# Varying a nanobody against bacterial calpastatin

The target is a bacterial protein annotated as calpastatin, possibly a single domain of it. The site spans helices and loops, where acidic side chains lie alongside nonpolar ones.

Target sequence: MSYDLERFVTAQNSQQTYEHALAELRAGRKTSHWMWFVFPQLAGLGRSAMARAYAISNLHEAQAYLEHPVLGPRLVTAAESVLTQRAHTAEQILGDIDALKLWSSMTLFAHADAGQTVFRSVLDAFFDGEEDPGTLERL

Starting nanobody (VHH, 117 residues): QLQLVESGGGLVQAGGSMRLSCAASGSISGKYMGWHRQAPGKQRELVAAIFRSLTEYDDSVKGRFTISRDNTKNTVYLQMNSLKVEDTAVYYCARAIAEGGDLRYYWGQGTQVTVSS

Computed backbone of the complex, before any changes:
């Protein structure tokens, strides 16, 4: 099945969204709207038009996302940027709603590539090592 | 084995309020807990969940329902305001445990909420 991963590249490149996301993460406080594009979550969790448009359809799409030459490295770098902020809670960095999106996203991608440890490191550091049951139920 | 007991259900008029309680037999401090509901002939659906200080809600209940937790009493609450007939369902408390990709739910027996017009 073919996935439209270029929608993420387009969104992340628009108005320097990815670069702004990294800067905000490294500063310890999200101040603009980029969560759907940078930390995508599995389909069925978000209900807004944006959440549905940028939902990952299944584990195979998440695997393809990580193999993508732009998106994979970008997600790893974004997760590493979150890890620079261990002195804060996810809620303090992102707000309550987006902290839940981070939890769901890191759960998904930890299952997509167990050999990539950064996603598990975010779960350990910010979510007590717990995985999001909403994501697991849908895998 | 963790046991969950719901209480507080009953009959209420539309527009009214009701508070559900879920007493756990063991510590629920910081743990993922949820309220689900099942209307007749429908699938059980998540209504609200809490993990540490993080909460999430189904869109149909946002702004009307509030999940909360009292760790000293090992109790999770669901405050339901501005109730609608469509909220009529059996409400279940749940503890979800996700370990190594294995998802397990511990369910209560449920409490009936009936909203009359």
């Amino acid at each position: 099945m073919s996935y439209d991963l270029e929608r993420f590249v387009t969104a992340q490149n628009s108005q320097q969204t990815y670069e702004h996301a990294l800067a905000e993460l490294r500063a310890g406080r999200k101040t603009s709207h980029w969560m759907w594009f940078v930390f995508p979550q599995l389909a069925g969790l978000g209900r807004s038009a944006m959440a549905r448009a940028y939902a990952i359809s299944n584990l195979h799409e998440a695997q393809a996302y990580l193999e993508h030459p732009v998106l994979g490295p970008r997600l790893v770098t974004a997760a590493e940027s979150v890890l620079t902020q261990r002195a804060h809670t996810a809620e303090q960095i992102l707000g309550d709603i987006d902290a839940l999106k981070l939890w769901s996203s890191m759960t998904l991608f930890a299952h997509a590539d167990a050999g990539q440890t950064v996603f598990r490191s975010v779960l350990d550091a910010f979510f007590d090592g717990e995985e999001d049951p909403g994501t697991l139920e849908r895998l | 084995q963790l046991q969950l007991v719901e209480s507080g259900g009953g009959l209420v008029q539309a527009g009214g309020s009701m508070r559900l309680s879920c007493a756990a037999s063991g510590s629920i401090s910081g743990k993922y807990m949820g309220w689900h509901r099942q209307a007749p002939g429908k699938q059980r659906e998540l209504v609200a969940a809490i993990f540490r200080s993080l909460t999430e809600y189904d869109d149909s209940v946002k702004g009307r329902f509030t999940i909360s937790r009292d760790n000293t009493k090992n109790t999770v609450y669901l405050q339901m305001n501005s109730l609608k007939v469509e909220d009529t369902a059996v409400y279940y408390c749940a503890r979800a445990i996700a370990e190594g990709g294995d998802l397990r739910y511990y369910w209560g027996q449920g409490t009936q909420v009936t909203v009359s017009s």

None of these binders has been made or tested; all structures and binding effects are computed. Residues are numbered sequentially along each chain, without an antibody numbering scheme.

At the start, the binder's CDR2 loop lies against target Glu91, Leu100 and Trp103, while CDR3 meets target Glu131, Pro133, Leu136 and Glu137. CDR1 contributes a tyrosine. Each trial mutates the incumbent, meaning the best binder so far.

## Trial 1

Once the mutation of tyrosine 32 to arginine is in the sequence, predicted affinity is far lower. In CDR1, Tyr32 rests against target Trp103 and Pro133, whereas the variant cannot be placed reliably. An aromatic face probably suits these two rings better than a flexible, charged chain does. The starting design remains the incumbent.

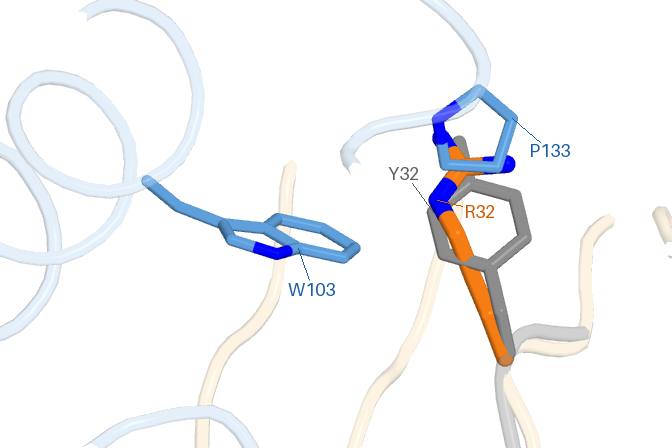
Tyrosine 32 to arginine, overlaid on the earlier pose, with the old side chain gray, the new one orange, and target Trp103 and Pro133 blue. Here and below, any dashes link polar atoms that lie close in one sampled model; some don't hold up in repeat predictions, and the text doesn't count them.

## Trial 2

For binding to the target, changing arginine 52 to tyrosine, serine 53 to leucine and glycine 100 to aspartate is predicted to be very harmful. In CDR2, Arg52 forms salt bridges with target Glu91 and Asp128 and a hydrogen bond to the backbone of target Phe126. Ser53 hydrogen-bonds to target Glu91, and Gly100 in CDR3 only grazes target Glu131.

The variant has no dependable pose and is dropped. Losing the salt bridges is a plausible cause, but the mutations cannot be judged separately.

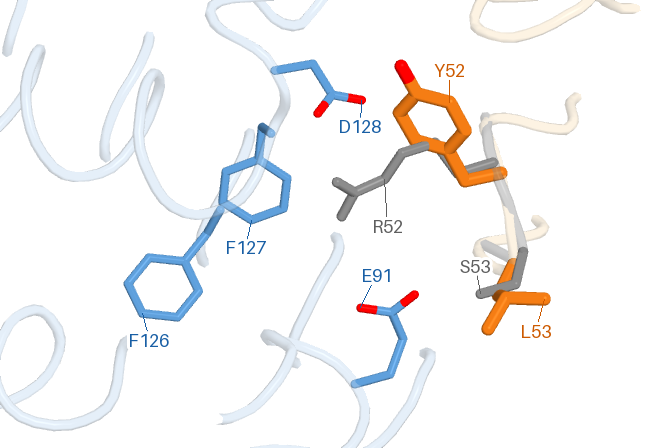
Arginine 52 to tyrosine and serine 53 to leucine, with target Glu91, Phe126 and Asp128.

## Trial 3

Mutating arginine 52 to tyrosine, leucine 103 to tryptophan and tyrosine 105 to histidine is predicted to reduce affinity greatly compared with the incumbent. In CDR3, Leu103 nestles against target Pro133, Leu136 and Glu137, and Tyr105 hydrogen-bonds to that glutamate. These contacts and the Arg52 salt bridges may all suffer, but no trustworthy structure emerges to show how. The incumbent stays.

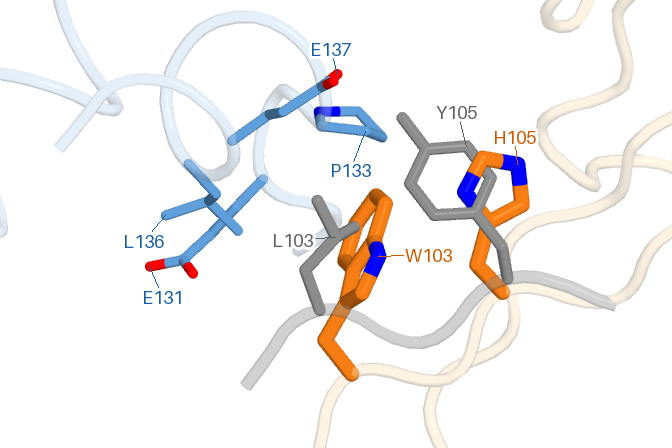
Leucine 103 to tryptophan and tyrosine 105 to histidine, with target Pro133, Leu136 and Glu137.

## Trial 4

What happens to modelled binding on changing leucine 54 to arginine is that it falls steeply. Leu54 in CDR2 fits against target Glu91, Asp96 and Leu100. The two acids might seem to invite a positive charge, yet the variant finds no convincing placement. The position appears to need compact nonpolar packing, and leucine is kept.

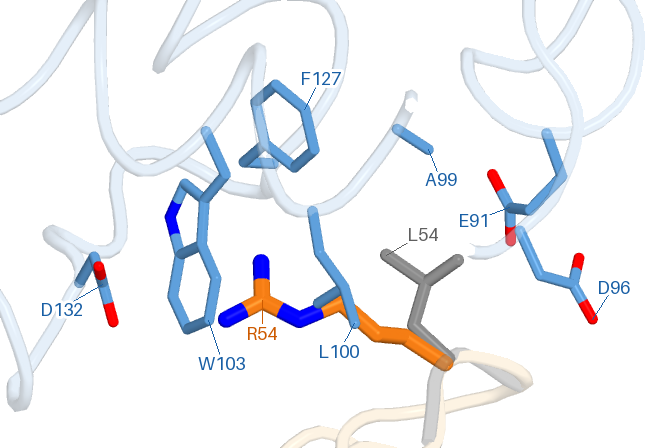
Leucine 54 to arginine, with target Glu91, Asp96, Leu100 and Trp103.

## Trial 5

With a change of leucine 54 to asparagine, predicted binding weakens, though less than with arginine. Asparagine is close to leucine in size but polar, so it probably makes a poorer partner for target Leu100. Its contacts are unknown because the pose is uncertain. Leucine again stays.

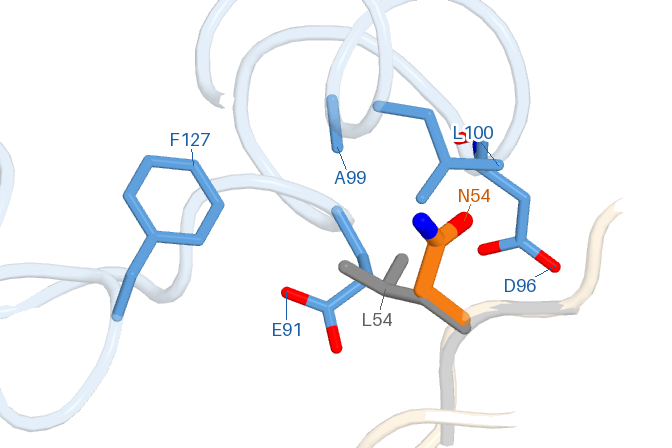
Leucine 54 to asparagine, with target Glu91, Asp96 and Leu100.

## Trial 6

Once the mutation of serine 53 to histidine is in place, expected affinity is about the same. Histidine preserves the hydrogen bond to target Glu91 and also leans against that residue. The ring seems to be accommodated without adding much, so the incumbent is unchanged.

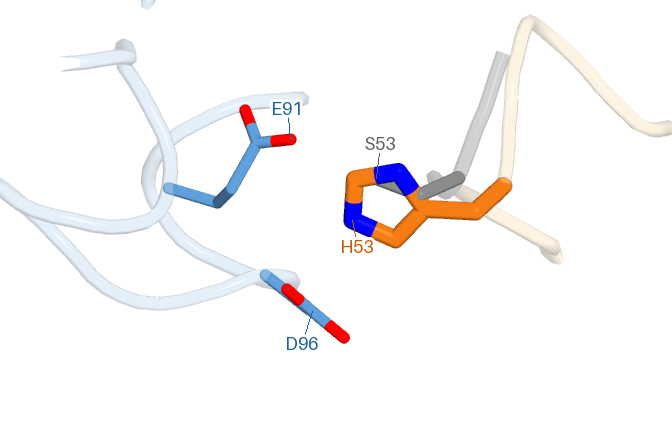
Serine 53 to histidine, with target Glu91 and Asp96.

## Trial 7

For binding to the target, changing glutamate 56 to methionine is predicted to be beneficial. Glu56 in CDR2 touches target Leu100, while methionine reaches both Leu100 and target Trp103. A flexible nonpolar chain likely suits this patch, and shedding a negative charge may help at an acidic site. Although binder Ala98 loses contact with target Glu131, the Met56 variant becomes the incumbent.

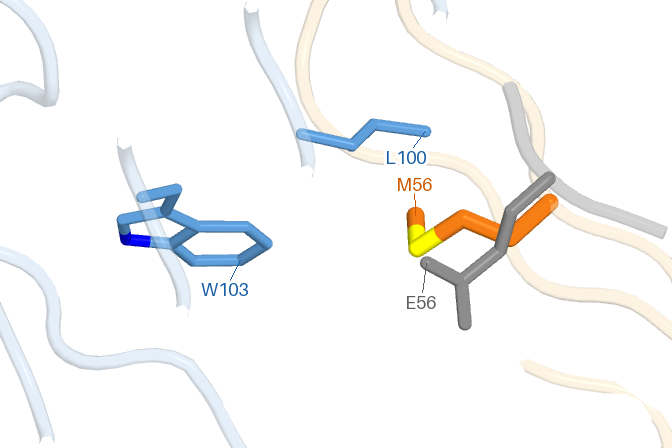
Glutamate 56 to methionine, with target Leu100 and Trp103.

## Trial 8

Mutating tyrosine 105 to histidine is predicted to reduce affinity compared with the incumbent. Tyrosine hydrogen-bonds to target Glu137, which histidine scarcely reaches. The shorter side chain probably cannot bring its polar group close enough, and tyrosine is retained.

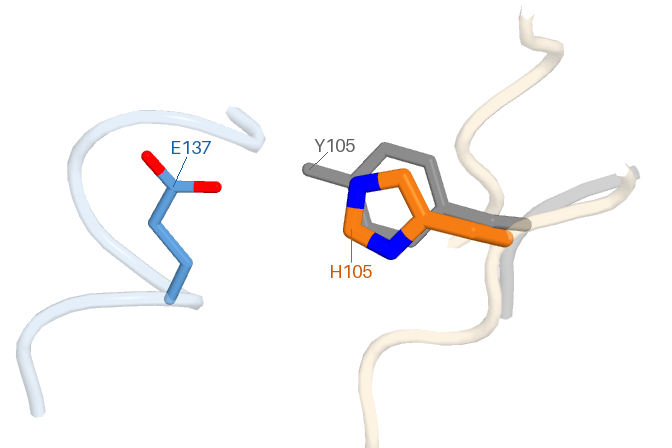
Tyrosine 105 to histidine, with target Glu137.

## Trial 9

What happens to computed binding on changing serine 53 to asparagine is that it stays roughly level. In the present incumbent, serine only brushes target Glu91, and asparagine does likewise. The position appears to contribute little, and the mutation is not adopted.

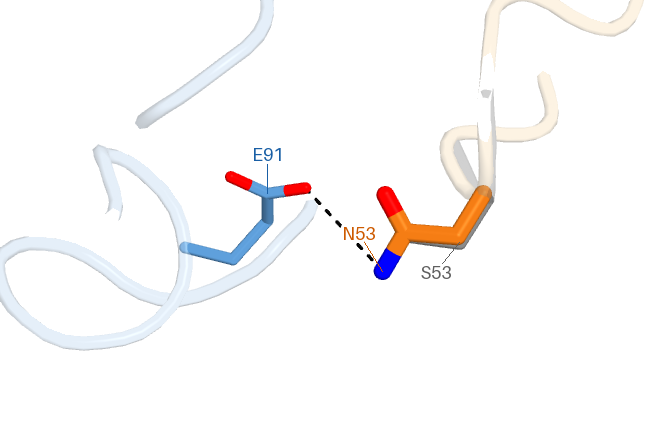
Serine 53 to asparagine, with target Glu91.

## Trial 10

With a change of tyrosine 105 to phenylalanine, predicted binding weakens sharply. Phenylalanine keeps the ring but lacks the hydroxyl that bonds to target Glu137, and the complex is no longer modelled reliably. Together with the histidine result, this suggests that both a hydrogen-bond donor and its reach matter. Tyr105 stays.

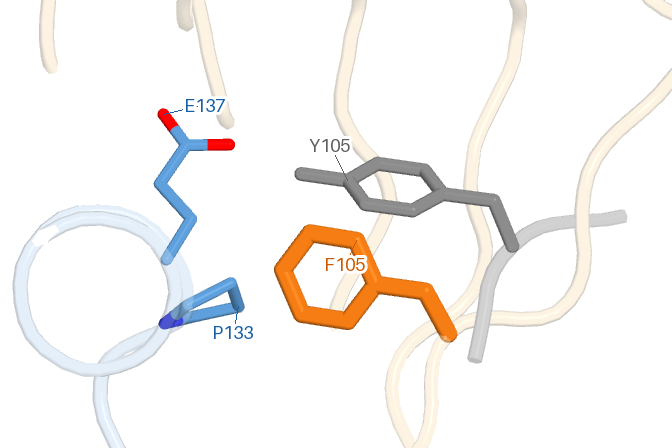
Tyrosine 105 to phenylalanine, with target Pro133 and Glu137.

## Trial 11

Once the mutations serine 29 to isoleucine, serine 53 to glycine and glutamate 99 to arginine are in the sequence, predicted affinity is higher. Position 29 in CDR1 makes no lasting contact before or after, and position 53 remains at the fringe of target Glu91.

In CDR3, Glu99 has no stable partner, but Arg99 forms a salt bridge with target Glu130, lies along target Gly129 and Glu130, and hydrogen-bonds to the backbone of target Asp128 and Gly129. Binder Ala98 regains contact with target Glu131, to which binder Gly100 adds a backbone hydrogen bond.

Charge reversal beside this acidic loop is the likeliest explanation, although no variant isolates it. All three mutations pass into the new incumbent.

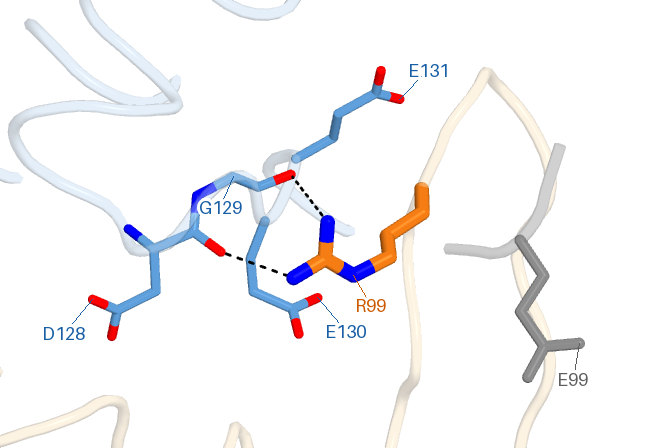
Glutamate 99 to arginine, with target Asp128, Gly129, Glu130 and Glu131.

## Trial 12

For binding to the target, changing alanine 98 to serine is predicted to be harmful. Ala98 in CDR3 shares a backbone hydrogen bond with target Glu131 and sits against both it and target Pro133. Serine keeps that bond and adds another, but loses the proline contact. Elsewhere, binder Leu103 parts from target Glu137, while binder Met56 recovers a contact with target Trp103 that the incumbent lacks. The added bond apparently does not repay the lost packing, so alanine stays.

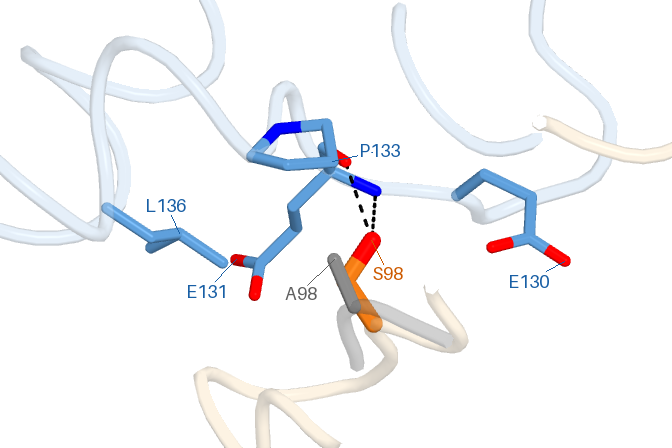
Alanine 98 to serine, with target Glu131 and Pro133.

## Trial 13

Mutating methionine 56 to glutamate, alanine 98 to serine and leucine 103 to phenylalanine is predicted to reduce affinity greatly compared with the incumbent. The first undoes a favorable mutation beside target Leu100, and the second repeats an unfavorable one. Phenylalanine may also fit poorly against target Pro133 and Leu136, but its share is unknown and the pose is unresolved. None is kept.

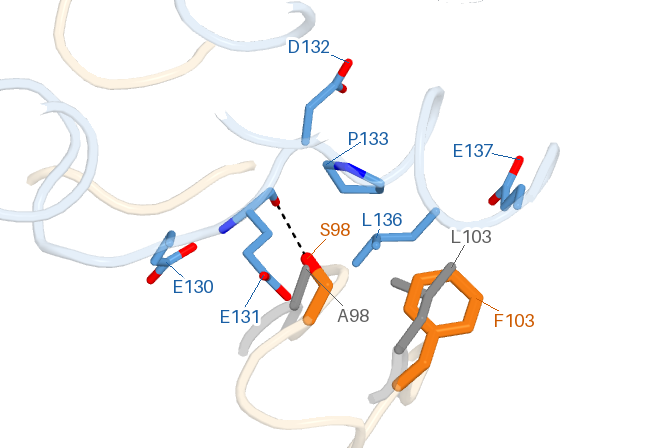
Alanine 98 to serine and leucine 103 to phenylalanine, with target Glu131, Pro133, Leu136 and Glu137.

## Trial 14

What happens to predicted binding on changing arginine 95 to glycine is that it goes down. Arg95 in CDR3 only skims target Glu130, and glycine makes no persistent contact, so direct contacts explain little. Binder Met56 gains contact with target Trp103, but binder Arg52 loses its salt bridge to target Glu91. Arg95 may support the loop's shape or supply useful charge, and it is retained.

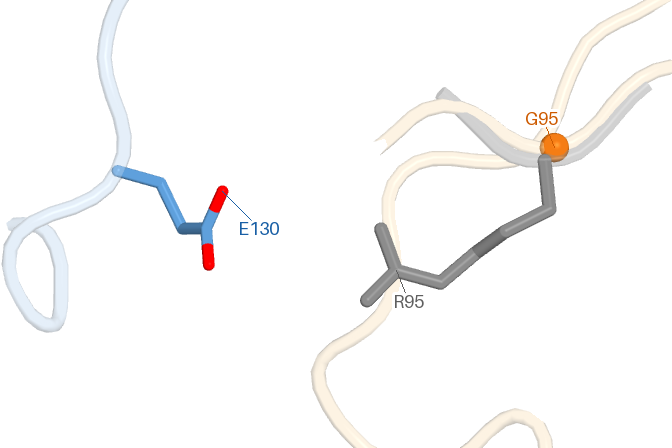
Arginine 95 to glycine, with target Glu130.

## Trial 15

With a change of phenylalanine 51 to leucine, modelled binding weakens greatly. Phe51 in CDR2 spans target Trp103, Phe127 and Glu130, whereas leucine reaches only the tryptophan. Binder Arg52 also loses its salt bridge to target Asp128, although binder Arg95 gains one to target Glu130. The broad ring seems to fill a space that leucine cannot, so Phe51 stays.

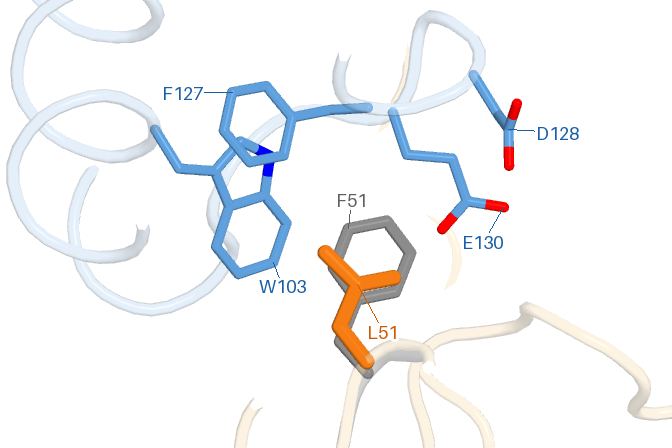
Phenylalanine 51 to leucine, with target Trp103, Phe127, Asp128 and Glu130.

## Trial 16

Once the mutation of leucine 103 to asparagine is in place, expected affinity is far lower. Leucine covers target Pro133, Leu136 and Glu137, while the variant yields no credible binding geometry. A polar amide is probably a poor match for the proline and leucine surfaces. The incumbent stands.

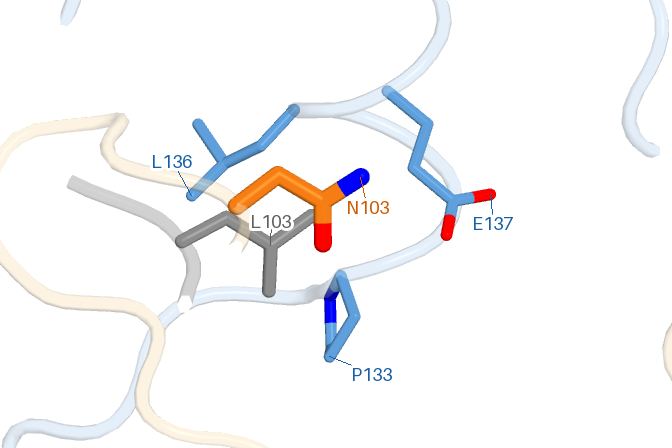
Leucine 103 to asparagine, with target Pro133, Leu136 and Glu137.

## Trial 17

For binding to the target, changing isoleucine 97 to phenylalanine, alanine 98 to serine and aspartate 102 to arginine is predicted to be very harmful. All lie in CDR3. Phe97 gains only a glancing contact with target Glu130, Ser98 bonds to target Glu131 but leaves Pro133, and Arg102 loses the aspartate's faint contact with target Leu136.

Binder Arg99 also gives up its hydrogen bonds to the target backbone and its salt bridge to target Glu130, which now pairs with binder Arg95. This suggests a rearranged loop, though no single mutation can be blamed. The variant is set aside.

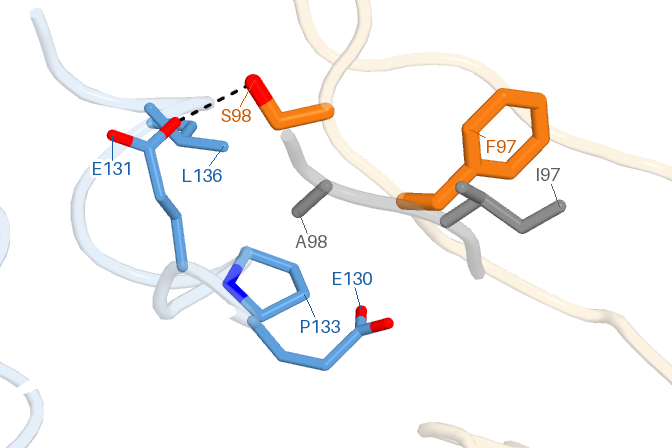
Alanine 98 to serine and isoleucine 97 to phenylalanine, with target Glu130, Glu131 and Pro133.

## The final design and what the target favors

The best design is the incumbent from trial 11, which carries Ile29, Gly53, Met56 and Arg99. It is predicted to bind far better than the start, and its interface is modelled with confidence.

Final sequence: QLQLVESGGGLVQAGGSMRLSCAASGSIIGKYMGWHRQAPGKQRELVAAIFRGLTMYDDSVKGRFTISRDNTKNTVYLQMNSLKVEDTAVYYCARAIARGGDLRYYWGQGTQVTVSS

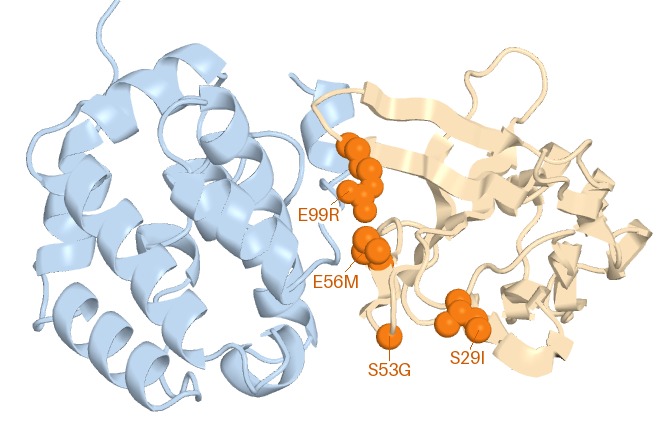
The final complex, with the target pale blue, the binder pale orange and side chains that differ from the start as orange spheres.

The predictions favor a binder that covers the site's nonpolar surfaces closely. Aromatic Tyr32 and Phe51 meet target Trp103, nonpolar Leu54 and Met56 meet target Leu100, and small Ala98 and aliphatic Leu103 meet target Pro133.

Around these, they favor well-placed partners for the target's charges. Binder Tyr105 offers its hydroxyl to target Glu137. Binder Arg52 pairs with target Glu91 and Asp128, and binder Arg99 with target Glu130, although neither position is varied alone. Binder Arg95 is worth keeping despite its marginal contact. Binder Asp58 and Asp59 pair with target Arg47 but are never varied, while binder position 53 accepts several side chains.

The predictions argue against putting polar or charged residues on the nonpolar patches, shrinking Phe51, or removing the Tyr105 hydroxyl. Even at this acidic site, added positive charge appears useful only where it reaches a partner without displacing good packing.